Side-chain edits in a nanobody against an Actinokineospora ACT domain

The site on this target, an ACT domain-containing protein from Actinokineospora, poses a mixed chemical problem. Its strands and loops place aliphatic side chains beside histidines and acidic residues, so a binder must cover nonpolar surface while compensating the polar groups from which it displaces water. All structures and outcomes here are computed predictions, untested by experiment.

Target sequence: MPKYAKAAAKPRNFAIILAGHVTADGIVKIIGALRAIGPGPVTQQPDHILARITWNTGLADLANLKLKLEAAAEERDAVDEIDLLG

Starting nanobody: QVQLVESGGGLVQAGGTLKLSCAASGSTSNVVVEAWYRQAPGKQRELVASINRGGRIYYADSVKGRFTISKDNAENTLYLRMNSLKPEDTAVYYCKALIREFNSYNTYWGQGTQVTVSS

This is the structural model for those sequences.
């Protein structure tokens, strides 16, 4: 079966809810990963990160984003959850 | 606005048990994370335990096996049961809540409750 191209995703706003035990180094790595995805701004807040990125919004897609960010942090369970804001 | 009020602190002998409560009032419809922190004199405030809206729980290594965090959603109250207390647990204990309000997140802290563990 040939693969079909999906419609291009658009940038959306996400909140990355950080685990309370995540280290400052882990946060820096998560921010770096979000900036690499792009194309929008990434802003750190005390308990979460606001990121405008191009990423699909299905449940599996958000789970994959969480795993990607946790791998970047090199910290188990560094991301509590990801909220789609719009 | 959200108000958090801790209670249940006091003086206890080493090996003893205390149960802390954190009653939340106000606009609490979308709590994301709730936690207990503590601060001993001359030290930085540290995370003790947390529970998120999905039920995932974290404990600091120093309290694992001795402390239990739980939530009563009907009473909108967060608990910390502290068993096998040690003098090193002496601190002011603070309740914290991260709440989503539309597309913003706000952090709320209680005033703290003193726990003193004597030998």
């Amino acid at each position: 079966m040939p693969k079909y191209a999906k419609a291009a995703a658009k940038p959306r706003n996400f909140a990355i809810i950080l685990a309370g035990h995540v280290t400052a180094d882990g946060i820096v790595k998560i921010i770096g990963a979000l900036r690499a995805i792009g194309p929008g701004p990434v802003t750190q807040q005390p308990d979460h990160i606001l990121a405008r990125i191009t990423w699909n919004t299905g449940l599996a897609d958000l789970a994959n984003l969480k795993l990607k960010l946790e791998a970047a942090a090199e910290e188990r369970d560094a991301v509590d959850e990801i909220d789609l804001l719009g | 606005q959200v108000q958090l009020v801790e209670s249940g602190g006091g003086l206890v002998q080493a090996g003893g048990t205390l149960k802390l409560s954190c009653a939340a009032s106000g606009s609490t419809s979308n709590v994301v994370v709730e936690a207990w922190y503590r601060q001993a004199p001359g030290k930085q405030r540290e995370l003790v335990a947390s529970i998120n809206r999905g039920g995932r729980i974290y404990y600091a290594d120093s309290v694992k096996g001795r402390f239990t965090i739980s939530k009563d959603n009907a009473e909108n109250t967060l608990y910390l049961r502290m068993n096998s207390l040690k003098p090193e647990d002496t601190a002011v204990y603070y309740c914290k809540a991260l709440i989503r309000e539309f597309n913003s997140y706000n952090t709320y802290w209680g005033q703290g409750t003193q726990v003193t563990v004597s030998s």

Numbering is sequential along each chain and follows no antibody scheme. Edits are always to the binder, and each variant is made from and compared with the running best.

Variant 1. Arg53→Lys/Tyr105→Arg alters a CDR2 arginine that forms salt bridges with target Glu81 and Asp83, and a CDR3 tyrosine that lies against target Ala15, Ile17, His48 and Leu85 while hydrogen-bonding to Asp83. The variant ranks far lower than the start. It has no reliable pose, but arginine plausibly cannot replace an aromatic ring on this largely nonpolar patch, despite the nearby acid.

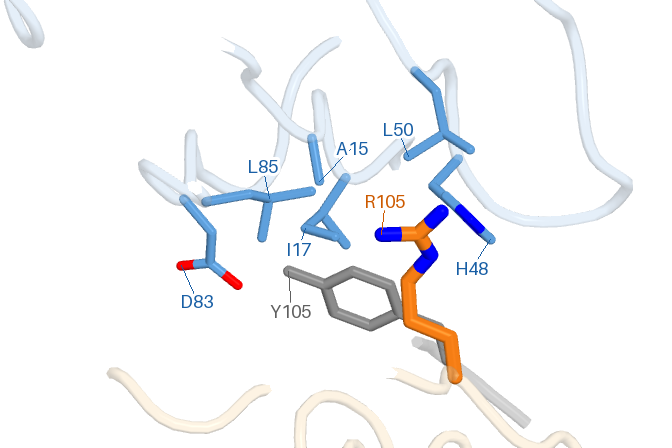
Tyr105→Arg laid onto the earlier pose near target Ile17, His48 and Asp83, with the old side chain gray, the new one orange and target residues blue. Only one of the repeated predictions is pictured each time, with dashes for its possible hydrogen bonds; the discussion ignores those that don't recur across predictions.

Variant 2. In Val33→Thr/Ser50→Asp/Leu98→Pro, the original CDR1 valine grazes target Asp80, the CDR2 serine has no stable contact, and the CDR3 leucine rests on target Asp47. Predicted binding is stronger, and this becomes the running best. Thr33 hydrogen-bonds to target Asp80, Asp50 meets target Gly20 and hydrogen-bonds to His21, and Pro98 contacts target Asp47 and His48. The new hydrogen bonds may outweigh the like charges of binder Asp50 and target Asp80, and the loss of salt bridges from binder Arg53 and Lys96 to target Asp83 and Asp47, respectively. No edit can be credited alone.

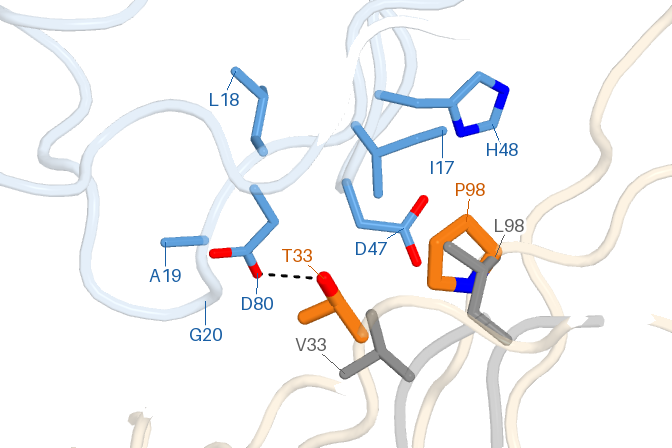
Leu98→Pro and Val33→Thr with target Asp47, His48 and Asp80.

Variant 3. Thr33→Met/Tyr58→Glu/Tyr105→His replaces the hydroxyl bonded to target Asp80, a CDR2 ring resting on target His21, and the ring covering the patch around target Ile17. Together the edits are predicted to be very harmful. The binder cannot be placed with confidence, perhaps because aromatic packing and a hydrogen bond are disturbed at once.

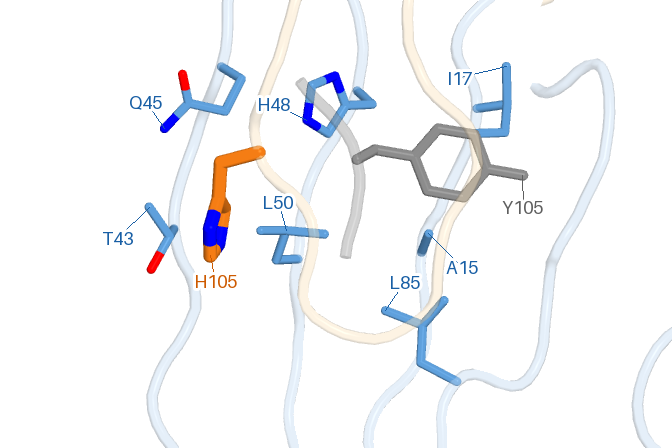
Tyr105→His laid onto the earlier pose near target Ile17, His48 and Leu85.

Variant 4. Asp50→His/Ala97→Leu changes the aspartate at target Gly20 and His21 and a CDR3 alanine that brushes target Asp47. It ranks much worse. Both replacements are larger and may crowd their surroundings, though there is no dependable pose to show this.

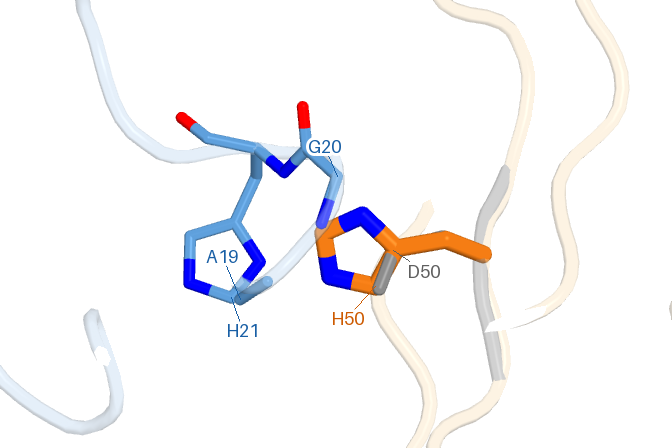
Asp50→His laid onto the earlier pose beside target Ala19, Gly20 and His21.

Variant 5. Asn52→Asp/Asn103→Phe edits a CDR2 amide hydrogen-bonded to target Asp80 and a CDR3 amide marginally touching target Leu85. Predicted binding is far weaker, and the complex is uncertain. A carboxylate at position 52 would lose the amide's hydrogen-bond donor and probably repel target Asp80, although the phenylalanine may also contribute.

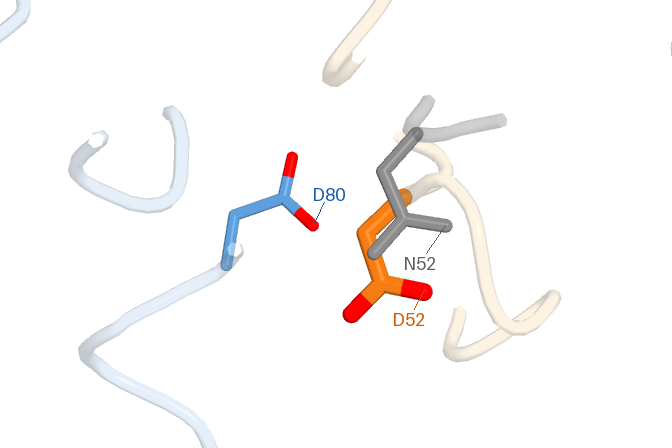
Asn52→Asp beside target Asp80.

Variant 6. Val32→Ala/Asn103→Gln shortens a CDR1 residue packed against target Ile17, Asp80 and Glu81, and lengthens the amide near target Leu85. The variant ranks higher, and both edits are carried forward. Ala32 keeps only target Ile17, while Gln103 remains peripheral. Binder Lys96 regains its salt bridge to target Asp47, although binder Asp50 and Arg56 lose some contact with the target loop from Ala19 to His21. Less nonpolar bulk against the acids may be part of the gain.

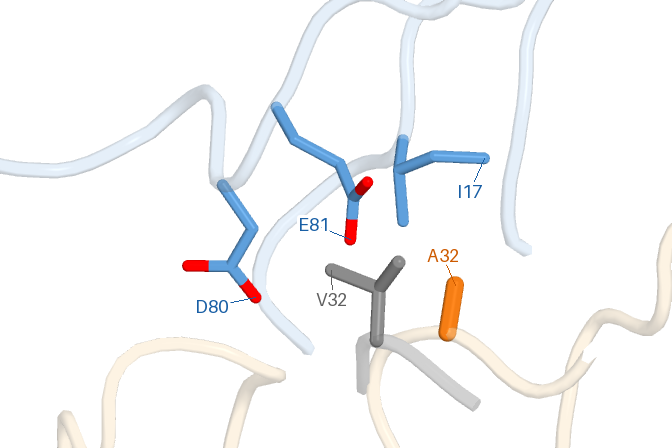
Val32→Ala with target Ile17, Asp80 and Glu81.

Variant 7. Asn52→Ser/Ser104→Thr replaces the amide bonded to target Asp80 and a CDR3 serine that skims target Leu50 and Leu85. The pair is predicted to be beneficial and joins the running best. Ser52 touches target Asp80 without the hydrogen bond, and Thr104 stays marginal. Binder Arg56 now packs against target Ala19 and Asp77, so a smaller residue at 52 may let CDR2 settle closer. The edited residues' own contacts do not explain the gain.

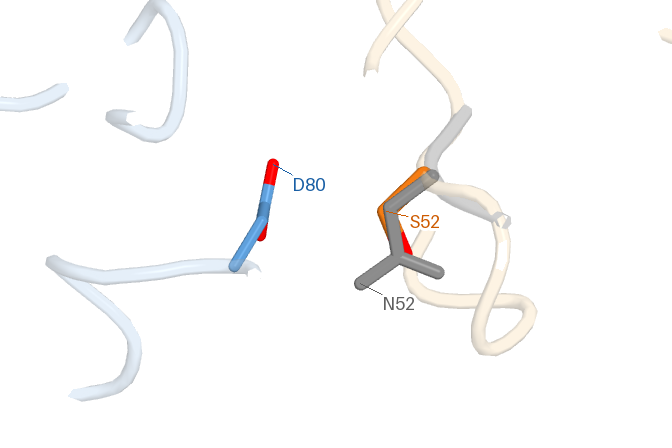
Asn52→Ser beside target Asp80.

Variant 8. Thr104→Asp/Thr107→Ser changes two CDR3 threonines, the first at the fringe of the interface, the second packed against target Pro46 and Asp47 and hydrogen-bonded to the latter. The result ranks far lower. Asp104 hydrogen-bonds to target His48 and touches target Leu50, while Ser107 keeps its hydrogen bond but loses the packing. Binder Arg53 takes over the salt bridge to target Asp83 from binder Arg100, and Tyr105 loses its backbone hydrogen bond to target His48. The missing methyl or the added charge may shift CDR3.

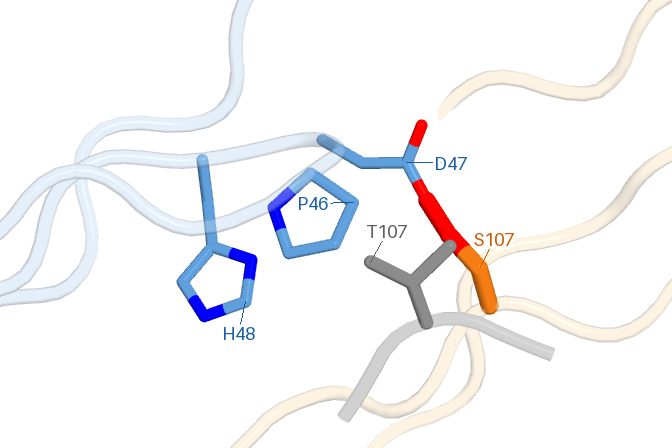
Thr107→Ser with target Pro46, Asp47 and His48.

Variant 9. Ser52→Pro/Tyr58→Leu alters the CDR2 contacts with target Asp80 and His21, respectively. Predicted binding is much weaker, with no trustworthy pose. Proline may distort the loop, and leucine lacks a flat face to offer the histidine.

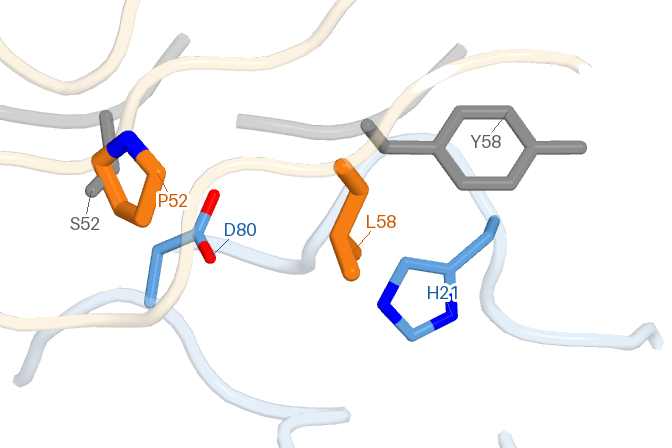
Ser52→Pro and Tyr58→Leu with target His21 and Asp80.

Variant 10. Pro98→Ala/Arg100→Asp replaces the proline on target Asp47 and a CDR3 arginine that pairs with target Asp83 and hydrogen-bonds to the backbone of Leu84 and Leu85. This is predicted to be strongly deleterious. The binder adopts a different pose, in which Ala98 has no lasting contact and Asp100 pairs with target Lys68. Charge reversal beside target Asp83 probably disfavors the original arrangement.

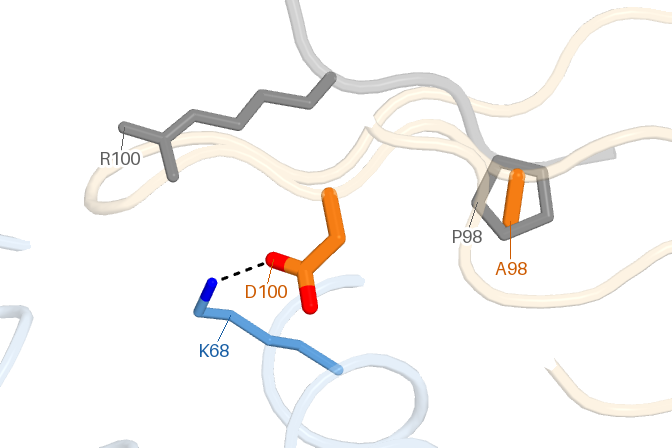
Arg100→Asp and Pro98→Ala with target Lys68, the old binder laid onto the new pose.

Variant 11. Thr33→Val/Tyr105→Gly edits the threonine bonded to target Asp80 and the tyrosine spanning target Ile17, His48 and Leu85. It ranks far worse, and no clear binding mode emerges. Glycine would leave the nonpolar patch uncovered, and valine cannot supply threonine's hydrogen bond.

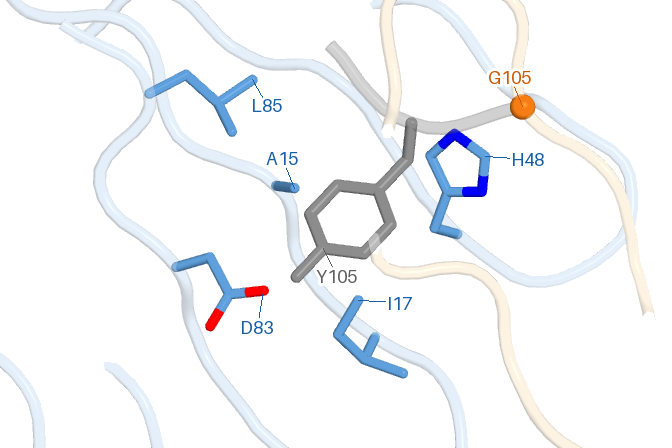
Tyr105→Gly with target Ala15, Ile17, His48, Asp83 and Leu85.

Variant 12. Tyr58→Leu/Ala97→His changes the ring on target His21 and the alanine at the edge of target Asp47. The variant ranks much lower and lacks a credible pose. It shares Tyr58→Leu with variant 9, which suggests that the ring matters, but a second edit confounds each case.

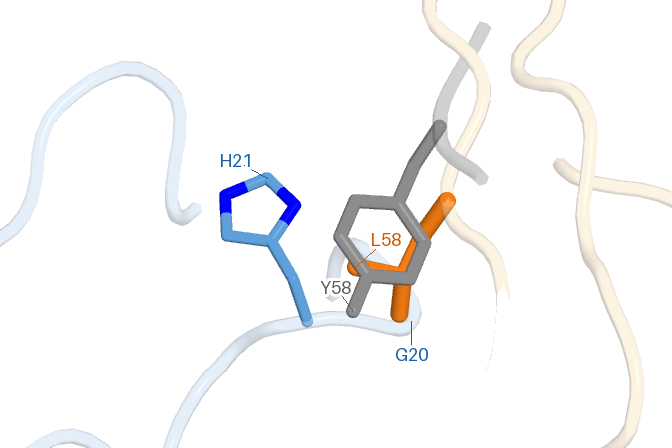
Tyr58→Leu beside target Gly20 and His21.

Variant 13. Pro98→Val/Asn106→Asp replaces the proline against target Asp47 and a CDR3 asparagine lightly touching target His48. Predicted binding is far weaker. Val98 still meets target Asp47, but Asp106 has no stable partner, and the backbone hydrogen bond from binder Tyr105 to target His48 disappears. Proline may help hold the shape of CDR3, or the added acid may be unwelcome near this acidic surface.

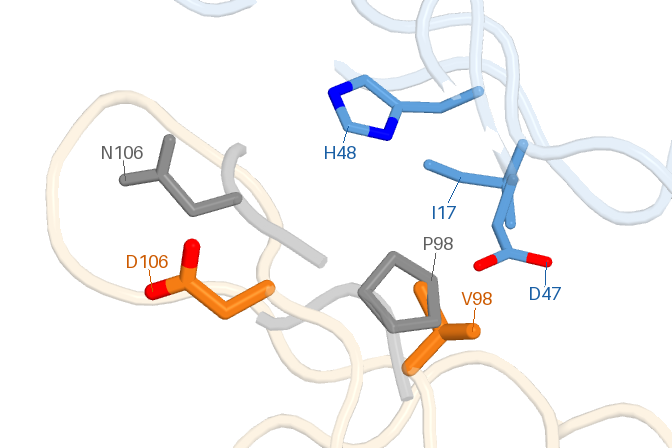
Pro98→Val and Asn106→Asp with target Ile17, Asp47 and His48.

Variant 14. Arg53→Met/Tyr58→Leu/Tyr105→His changes the arginine paired with target Glu81 and the tyrosines on target His21 and the Ile17 patch. The combination is predicted to be severely harmful. Its placement is unresolved, but losing a charge pair while shrinking both tyrosines is a plausible cause.

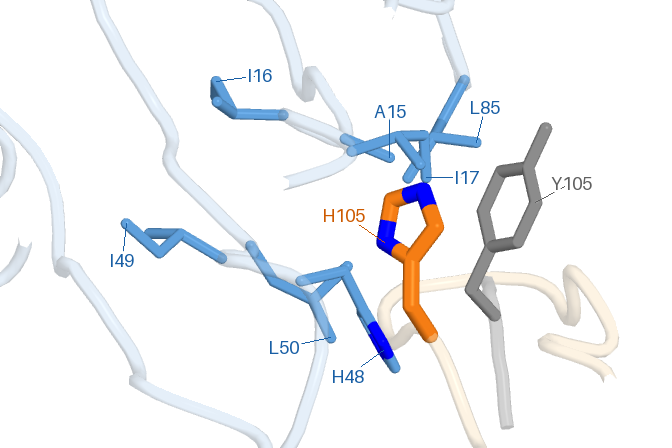
Tyr105→His laid onto the earlier pose near target Ala15, Ile17, His48 and Leu85.

Variant 15. Thr33→Lys/Arg100→Lys replaces the hydroxyl at target Asp80 and the guanidinium engaging target Asp83, Leu84 and Leu85. It ranks far lower. Lys33 forms a salt bridge with target Asp80 and reaches Ile17 and the Leu18 backbone, but Lys100 lacks the bridge to target Asp83 and the hydrogen bond to Leu85. Binder Tyr105 also loses its backbone bond to target His48, and binder Arg56 nears the like-charged target Lys66. Lysine may be too long at 33, or unable to match arginine's spread of donors at 100.

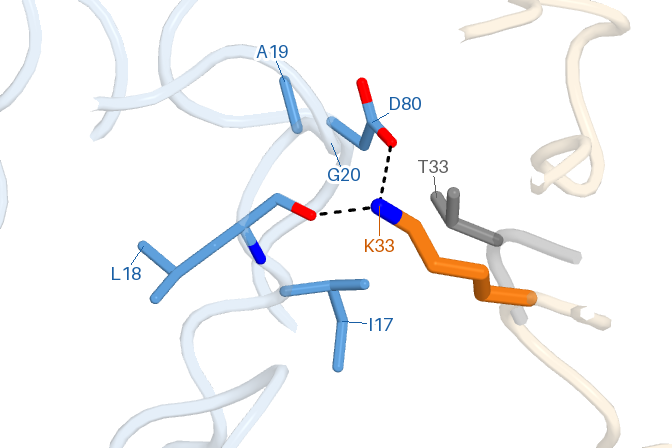
Thr33→Lys with target Ile17, Leu18 and Asp80.

Variant 16. Asp50→Tyr/Tyr58→Trp/Thr107→Ile edits the aspartate now hydrogen-bonded to the backbone of target Gly20, the ring on target His21, and the threonine bonded to target Asp47. Much weaker binding is predicted, without a well-defined complex. Larger rings may crowd the target loop, and isoleucine has no hydroxyl for the acid.

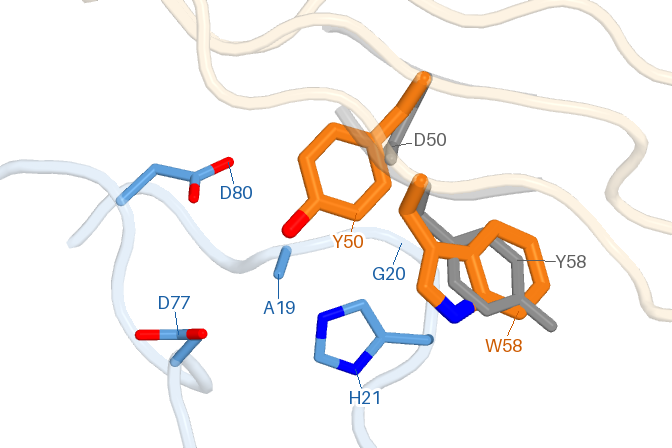
Asp50→Tyr and Tyr58→Trp laid onto the earlier pose near target Gly20, His21 and Asp80.

Variant 17. Asp50→Leu/Ser52→Arg/Gln103→His changes residues that respectively bond to target Gly20, touch Asp80 and graze Leu85. The set is predicted to be highly deleterious. No convincing pose results, but leucine would forfeit the hydrogen bond, and arginine may be too bulky at 52 despite its complementary charge.

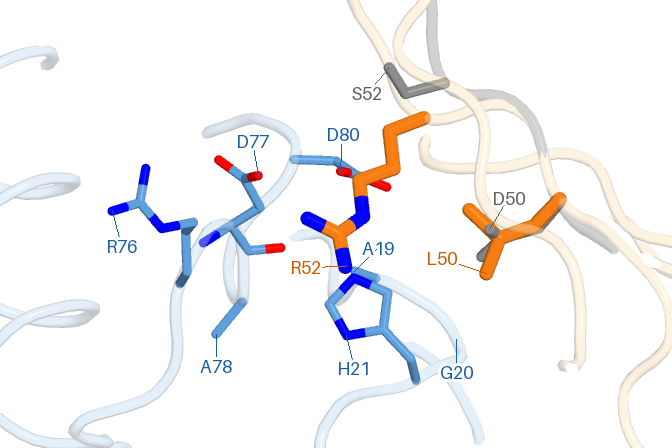
Ser52→Arg and Asp50→Leu laid onto the earlier pose near target Gly20, Asp77 and Asp80.

The best design overall is variant 7, which carries Val32→Ala/Val33→Thr/Ser50→Asp/Asn52→Ser/Leu98→Pro/Asn103→Gln/Ser104→Thr. It ranks far higher than the start, and its interface is predicted with confidence.

Final sequence: QVQLVESGGGLVQAGGTLKLSCAASGSTSNVATEAWYRQAPGKQRELVADISRGGRIYYADSVKGRFTISKDNAENTLYLRMNSLKPEDTAVYYCKAPIREFQTYNTYWGQGTQVTVSS

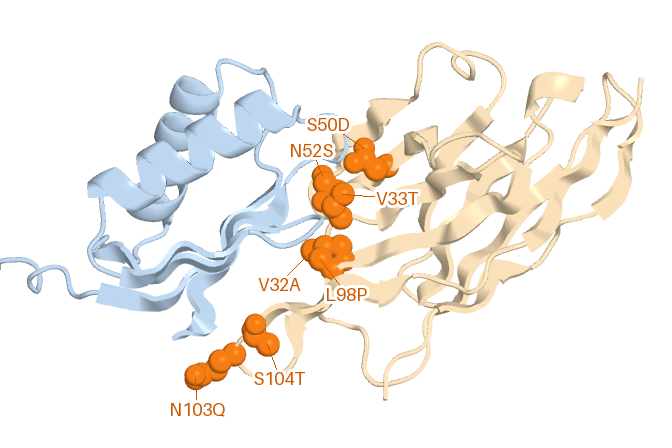
The final complex, with the target pale blue, the binder pale orange and side chains that differ from the start as orange spheres.

The predictions favor a binder that covers this target's nonpolar patch with an aromatic ring and meets the surrounding acids with basic residues and small hydroxyls. Because every variant combines edits, preferences at single positions are inferences. In CDR3, the favored residues are Tyr105 over target Ala15, Ile17, His48 and Leu85, Arg100 at target Asp83 and the adjoining backbone, and Lys96, Pro98 and Thr107 around target Asp47.

In CDR1 and CDR2, the predictions favor compact side chains close to the target: Ala32 on target Ile17, Thr33 and Ser52 at target Asp80, and Asp50 at the backbone of target Gly20. Binder Arg53 and Arg56 supply salt bridges to target Glu81 and Asp80, and binder Tyr58 covers target His21.

The predictions disfavor combinations that replace either interface tyrosine, put bulky residues at binder positions 33, 50, 52 or 97, or add acids at 52, 58, 100, 104 or 106. They also disfavor gaining a salt bridge at the expense of the existing CDR3 contacts, particularly the backbone hydrogen bond between binder Tyr105 and target His48.